# Shaping a nanobody against ribosomal protein uL24

The target is uL24, a protein of the large ribosomal subunit, from Lacticaseibacillus casei.

Target sequence: MKFKTGDKVRVMRGKDAGKEGQITKVLKDADKVVVEGINMIKKHQKPNNANPQGGIIDKEAPIHVSNVMLLDPDTNKPTRIGSEVKDGNKVRIAKKSGTAIDK

Starting nanobody (VHH, 118 residues): QVQLQESGGGLVQPGGSLRLSCAASGSISSINAIGWYRQVPGKERELVATIFNDGYTDFADSARGRFTISRGNAKNTVYLQMNNLKPEDTAVYYCWSVLRSPPYEETWGQGTQVTVSS

A model of the two together, with the target as the first chain:
Amino acid sequence: MKFKTGDKVRVMRGKDAGKEGQITKVLKDADKVVVEGINMIKKHQKPNNANPQGGIIDKEAPIHVSNVMLLDPDTNKPTRIGSEVKDGNKVRIAKKSGTAIDK
Amino acid sequence: QVQLQESGGGLVQPGGSLRLSCAASGSISSINAIGWYRQVPGKERELVATIFNDGYTDFADSARGRFTISRGNAKNTVYLQMNNLKPEDTAVYYCWSVLRSPPYEETWGQGTQVTVSS
Repeated sequence: MKFKTGDKVRVMRGKDAGKEGQITKVLKDADKVVVEGINMIKKHQKPNNANPQGGIIDKEAPIHVSNVMLLDPDTNKPTRIGSEVKDGNKVRIAKKSGTAIDK
Repeated sequence: QVQLQESGGGLVQPGGSLRLSCAASGSISSINAIGWYRQVPGKERELVATIFNDGYTDFADSARGRFTISRGNAKNTVYLQMNNLKPEDTAVYYCWSVLRSPPYEETWGQGTQVTVSS
């Protein structure tokens, strides 16, 4: 999984195409990410400790990583993710600009 | 307010080509993406091709390699070039746009029929 929490992404296809947001959760086993404000669904939540009454809530559902691209931190345009060795450590870079993604 | 006007649909034999046009007017500087959906009766609309304000393009797998999307010189017109058309490409094609900022208002054209029949 080359995406990390906090990455800014654009949805490239599907019902949310053209929307942008930050990744809030990475689901490595499913190759999915949760992106703030994107793929909103209504979910019937059963009563629990945090919400004893239950009810219908709005929730970001996971989206498959094939549907998003990372936005370059410098240009704010979609980029593929590469890697470079810097001072003996592997860092993610935006392939188009060469900009480091990891801070 | 964005308005979209499609043209270019029609009847074509398998293997043929069509070029769809979408003219955008109104608040077009606010648009993040313009693209094309298609809909076969009884099915959900499918996003086929998109061109973003920054020039990036994307395609559904069913269209990749056969369709291209481009913007005209005046940037307010978007073209969908459809080559090597197949009967399964038969659908109503809708031009679609989405604004760059929340709530990401969408605009739809009226639709143009594309029929591929042998």

The site centres on the target's loop from Met12 to Ala17 and the flanking strand residues Arg10, Gly18 and Lys19, with Met69 and Pro78 alongside. It mixes basic side chains with nonpolar surface. Numbering runs sequentially along each chain, without an antibody scheme. All structures and effects on binding here are computational predictions, and none is measured.

## CDR1 and the edges of the site

The first design makes the replacement N32L in CDR1, where Asn32 hydrogen bonds to the backbone of the target's Gly18. The predicted effect on binding is a reduction, so the starting sequence remains the baseline, the best design so far. The variant cannot be placed reliably. Leucine cannot make that hydrogen bond, which may matter in this setting.

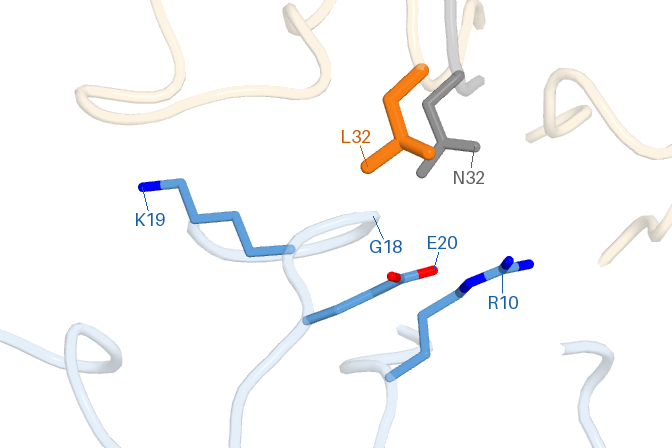
N32L beside the target's Gly18 and Lys19, with the old side chain gray, the new one orange and target residues blue. These views use one predicted model apiece and draw its polar contacts as dashes; the text follows the consensus of the predictions, so the two can differ.

Next, D58Y and Y104H come together. In CDR2, Asp58 forms a salt bridge with the target's Arg13; in CDR3, Tyr104 rests on the target's Lys19 and hydrogen bonds to its Glu20 backbone. Predicted recognition is better, and both replacements enter the baseline. The pose shifts: Tyr58 lies against the target's Met12 and Met69, His104 touches and hydrogen bonds to Lys19, and the binder's Glu106 reaches the target's Lys15. An aromatic ring plausibly suits the methionines, though neither replacement can be credited alone.

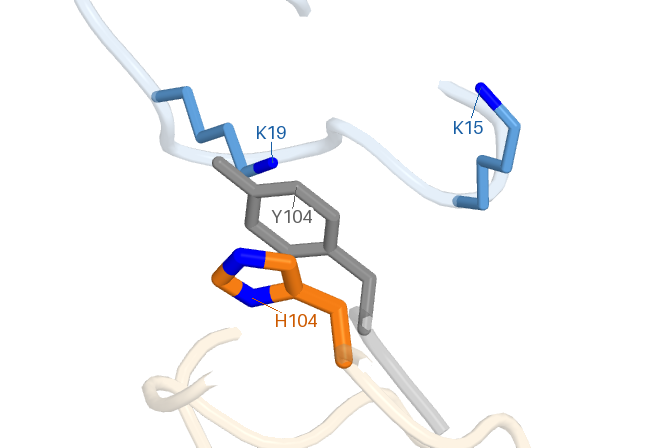
Y104H near the target's Lys15 and Lys19, with the old binder superimposed on the new pose.

## CDR1 and CDR2 around the target's Arg10 and Ala17

F52Y and D54W both alter CDR2. Phe52 sits across the target's Arg10, Met12, Ala17 and Gly18, while Asp54 forms a salt bridge with that arginine. The pair seems to hurt modelled binding badly and is dropped. No dependable pose emerges, but tryptophan cannot keep the charge pair, and the added hydroxyl may fit poorly at position 52.

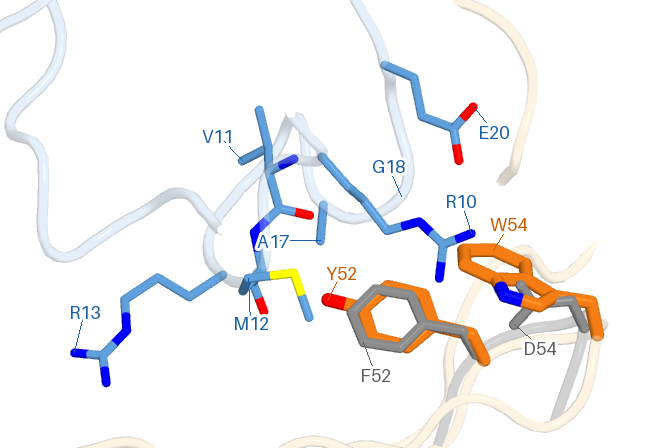
F52Y and D54W overlaid on the earlier pose, near the target's Arg10, Met12, Ala17 and Gly18.

N32K replaces the binder's Asn32, whose hydrogen bond now goes to the backbone of the target's Ala17. Against the baseline, the computed effect is a large reduction in binding. The geometry is uncertain, but a positive charge near the target's Lys19 is plausibly unwelcome.

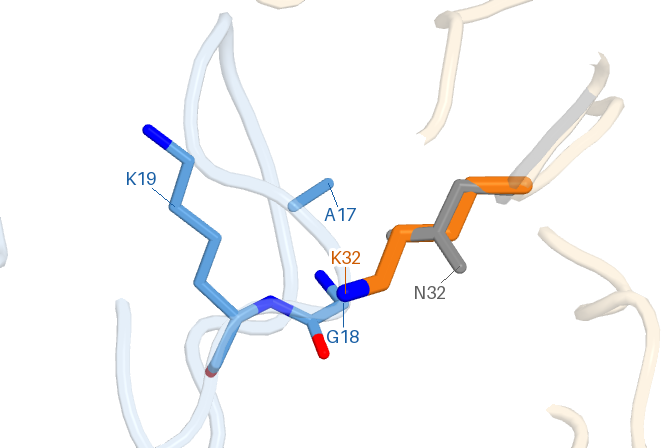
N32K overlaid on the earlier pose, beside the target's Ala17, Gly18 and Lys19.

Back in CDR2, D54N neutralizes the partner of the target's Arg10, and Y56G removes a ring that lies against the target's Met12 and Pro78. Predicted recognition is much poorer, and the baseline stands. Without a trustworthy complex, I can only infer the cause: loss of the salt bridge, loss of nonpolar contact, or a loop loosened by glycine.

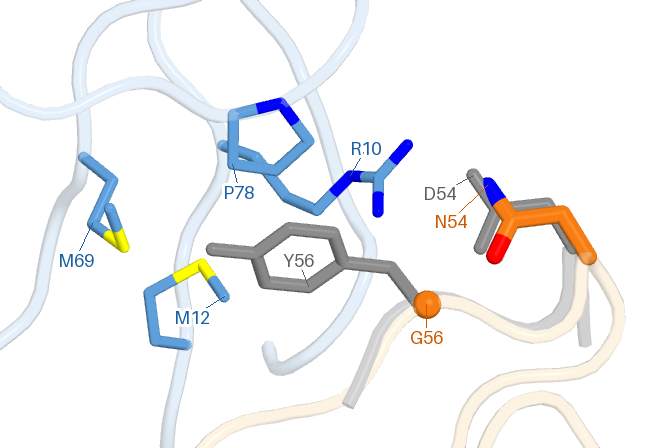
Y56G and D54N overlaid on the earlier pose, with the target's Arg10, Met12, Met69 and Pro78.

Another design combines N32Y with Y56L, changing the binder's hydrogen bond partner for the target's Ala17 and its cover over Met12 and Pro78. The combination is expected to hurt binding severely and is set aside. Its placement is unresolved. Tyrosine may be too bulky at position 32, or leucine may be a poor substitute for a broad ring at 56.

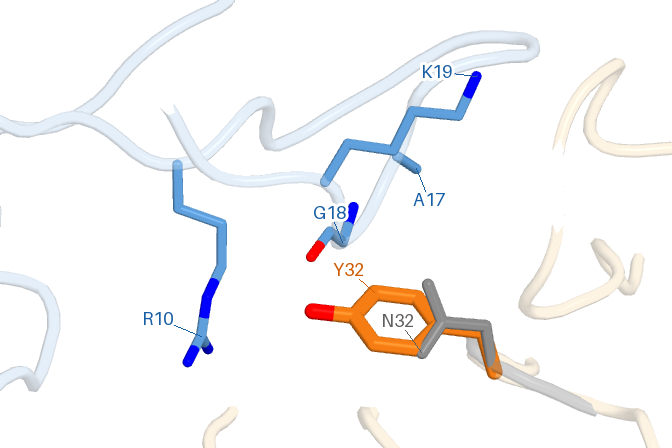
N32Y overlaid on the earlier pose, near the target's Arg10, Ala17, Gly18 and Lys19.

N32R and D54R put arginines where the binder hydrogen bonds to the target's Ala17 and pairs with its Arg10. The predicted effect is a steep fall in binding relative to the baseline. There is no reliable structure to inspect, but repulsion is a reasonable guess, since both add positive charge against a basic surface.

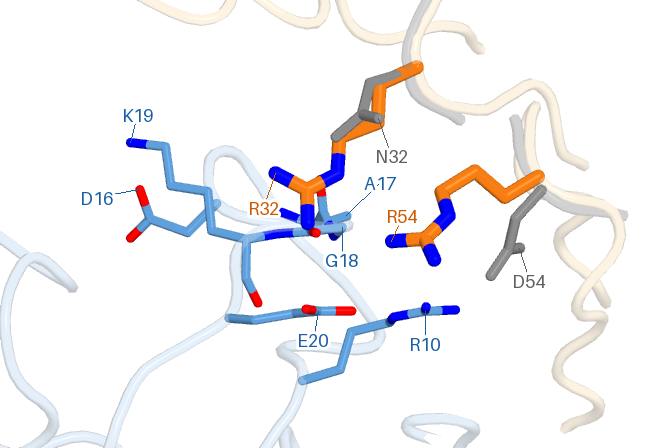
N32R and D54R overlaid on the earlier pose, with the target's Arg10, Ala17 and Lys19.

## CDR3 and the target's loop

W96M and V98M replace CDR3 residues that touch the target's Ala17 and Lys15, respectively. Modelled recognition is far poorer, so neither is kept. The variant finds no convincing position. Long, flexible methionines may fit this loop poorly, though their separate effects are unknown.

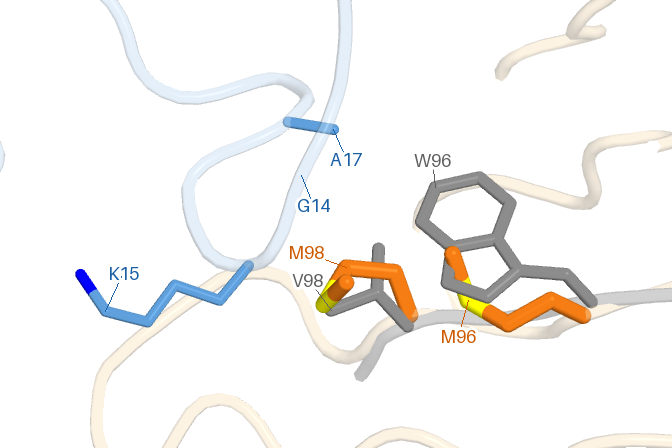
V98M and W96M overlaid on the earlier pose, by the target's Gly14, Lys15 and Ala17.

V98A alone trims the binder's valine that leans on the target's Lys15. The change seems to help predicted binding and joins the baseline. Ala98 now meets the target's Ala17, as does the binder's Ala33. The smaller side chain probably lets the target's loop settle closer to the nanobody.

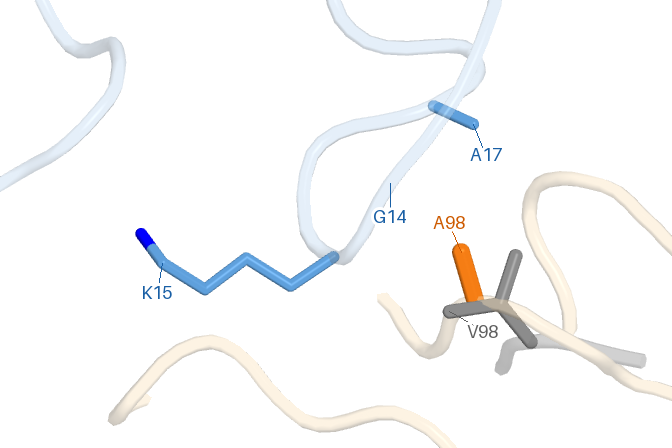
V98A beside the target's Gly14, Lys15 and Ala17.

H104Y and E106D follow. The binder's His104 contacts and hydrogen bonds to the target's Lys19; its Glu106 lies along the target's Gly14 and Lys15, hydrogen bonding to the latter's backbone. The computed effect is a large reduction in binding, leaving the baseline unchanged. No pose is secure. Tyr104 is compatible with the starting complex, so I suspect the shorter reach of aspartate, but this design cannot separate the two.

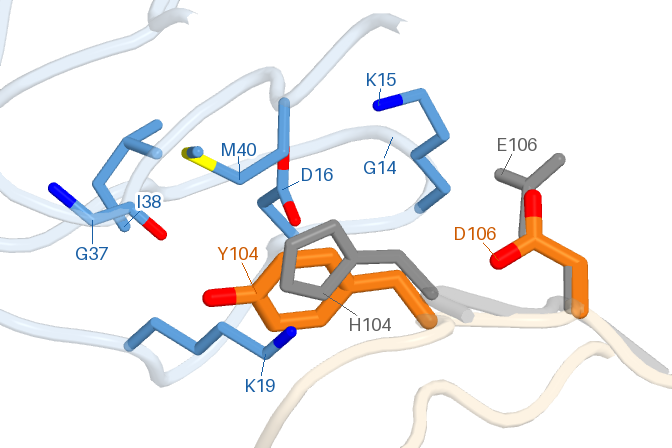
H104Y and E106D overlaid on the earlier pose, near the target's Gly14, Lys15 and Lys19.

## Around the target's Ala17 and Gly18

N32L is now paired with W96H. In this baseline the binder's Asn32 only grazes the target's Ala17, Gly18 and Lys19, while its Trp96 presses on Gly14 and Ala17. Predicted recognition is better, and both replacements are carried forward. Leu32 lies against Gly18 and Lys19, whereas His96 just brushes Gly14. The same leucine is unfavorable in the starting design, so context matters. Perhaps it helps once asparagine has no hydrogen bond to lose, or perhaps the smaller ring at 96 supplies the gain.

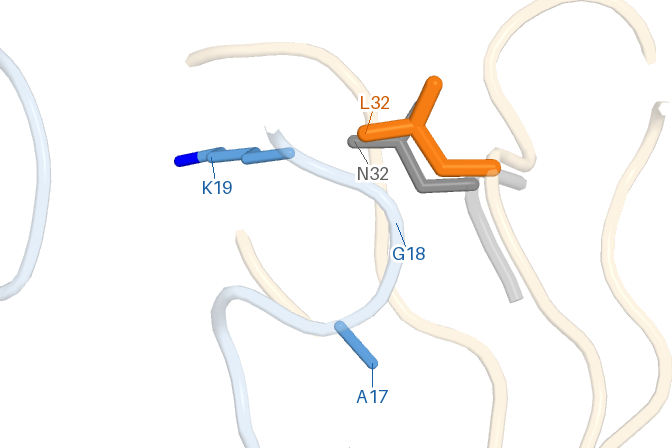
N32L with the target's Ala17, Gly18 and Lys19.

F52P removes the CDR2 ring spanning the target's Arg10, Met12, Ala17 and Gly18. This appears to hurt computed binding greatly, and Phe52 stays. The complex is poorly defined. Proline cannot cover the same surface and may also distort the binder's backbone.

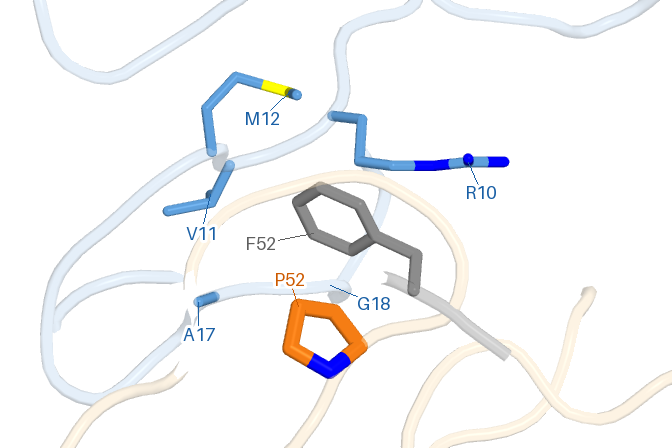
F52P near the target's Arg10, Met12, Ala17 and Gly18.

A33F enlarges the CDR1 alanine that touches the target's Ala17. Judged against the baseline, the predicted effect is a large loss of binding. No credible arrangement results, probably because a phenyl ring has no room where two alanines meet closely.

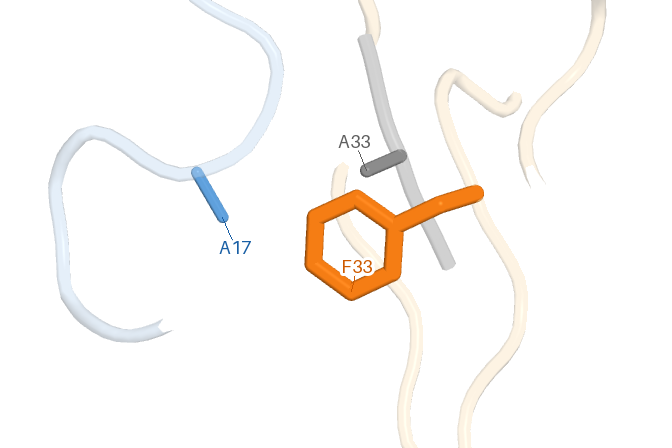
A33F beside the target's Ala17.

## The CDR3 rim and the CDR2 face

L99W and E106L change a binder leucine that skims the target's Lys19 and a glutamate that rests against its Lys15. Modelled recognition is poorer, and the baseline holds. Trp99 makes only glancing contact with those lysines, while Leu106 still touches Lys15. The larger ring thus adds little, and losing a negative charge beside lysine may account for the decline.

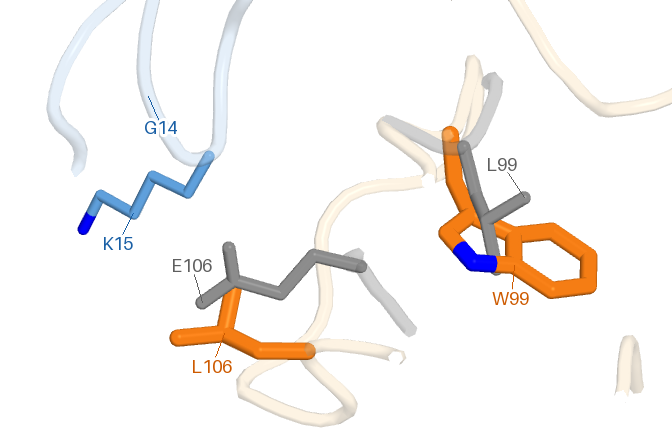
E106L and L99W with the target's Gly14 and Lys15.

F52L puts an aliphatic side chain in place of the binder's ring over the target's Arg10, Met12, Ala17 and Gly18. The replacement is predicted to hurt binding sharply and is not kept. With no firm pose, the inference is that hydrophobicity alone is insufficient, and that this patch prefers phenylalanine's flat face.

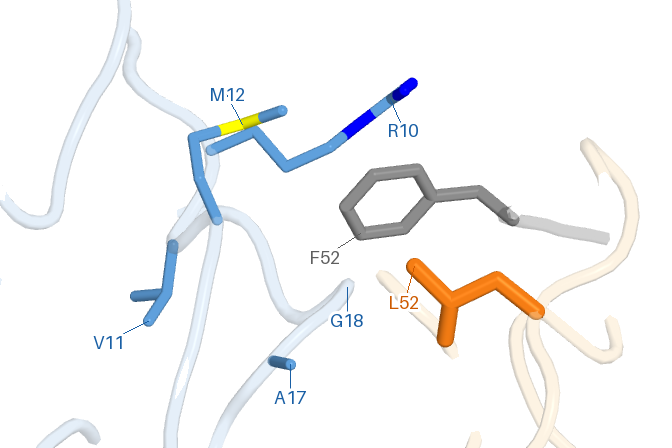
F52L beside the target's Arg10, Met12, Ala17 and Gly18.

F52E and L99Y replace that same ring and the CDR3 leucine that lightly touches the target's Lys19. The computed effect is a large reduction in binding from the baseline. The pose shifts, with Glu52 forming salt bridges to the target's Arg10 and Lys77, and Tyr99 scarcely reaching Ala17 and Gly18. The binder's Leu32 leaves Gly18 and Lys19 for Arg10, its Ala33 loses Ala17, and its framework residues Tyr37 and Arg45 engage the target's Arg13. The new charge pairs apparently cannot repay the lost fit around the loop.

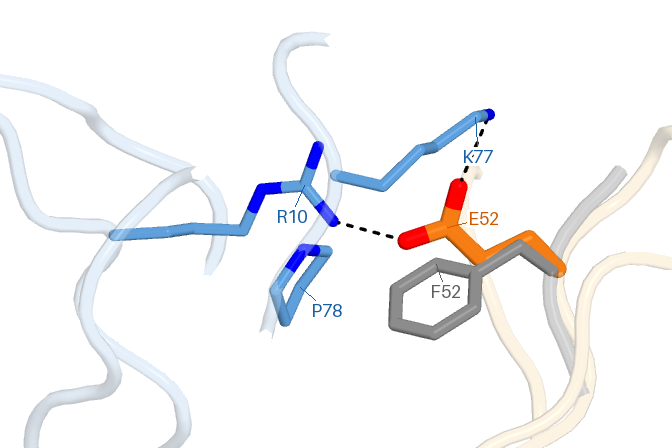
F52E with the target's Arg10, Lys77 and Pro78, the old binder superimposed on the new pose.

## The interface as a whole

The best design carries N32L, D58Y, W96H, V98A and Y104H. Its interface is modelled with confidence, and it is predicted to bind far better than the starting nanobody.

Final sequence: QVQLQESGGGLVQPGGSLRLSCAASGSISSILAIGWYRQVPGKERELVATIFNDGYTYFADSARGRFTISRGNAKNTVYLQMNNLKPEDTAVYYCHSALRSPPHEETWGQGTQVTVSS

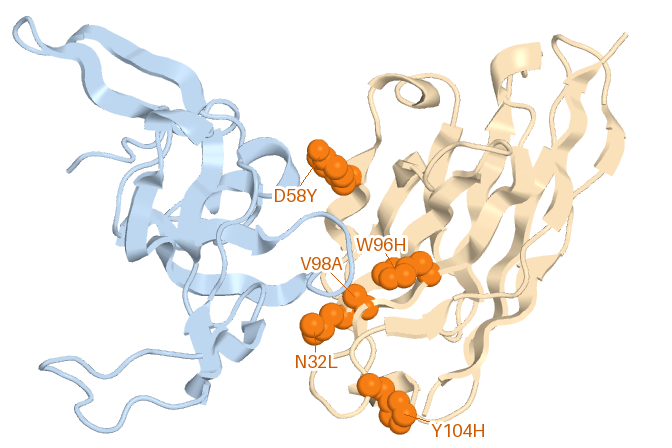
The final complex, with the target pale blue, the binder pale orange and side chains that differ from the start as orange spheres.

The predictions favor an aromatic CDR2 face over the target's Met12. The binder's Phe52 is central, with Tyr56 extending to the target's Pro78 and Tyr58 to its Met69. Phenylalanine has the firmest support, since leucine and proline each lower predicted binding sharply on their own. Opposite the target's Ala17, small side chains are preferred, namely alanine at binder positions 33 and 98. Leu32 with His96, and His104 with Tyr58, are supported only as pairs, and neither histidine is a prominent contact in the final model.

Around this core, the models favor acidic binder residues facing basic ones: Asp54 pairs with the target's Arg10, while Glu105 forms a salt bridge with its Lys15 and Glu106 rests against that lysine. The framework adds a hydrogen bond from Tyr37 to the target's Gly14 backbone and contact between Leu47 and the target's Arg13. Like charges remain close, with the binder's Arg64 and Glu105 near the target's Arg80 and Asp16, respectively. On these predictions, a binder should avoid positive charge at 32 or 54, bulk at 33, removal of the acids at 54 and 106, and trading the ring at 52 for salt bridges.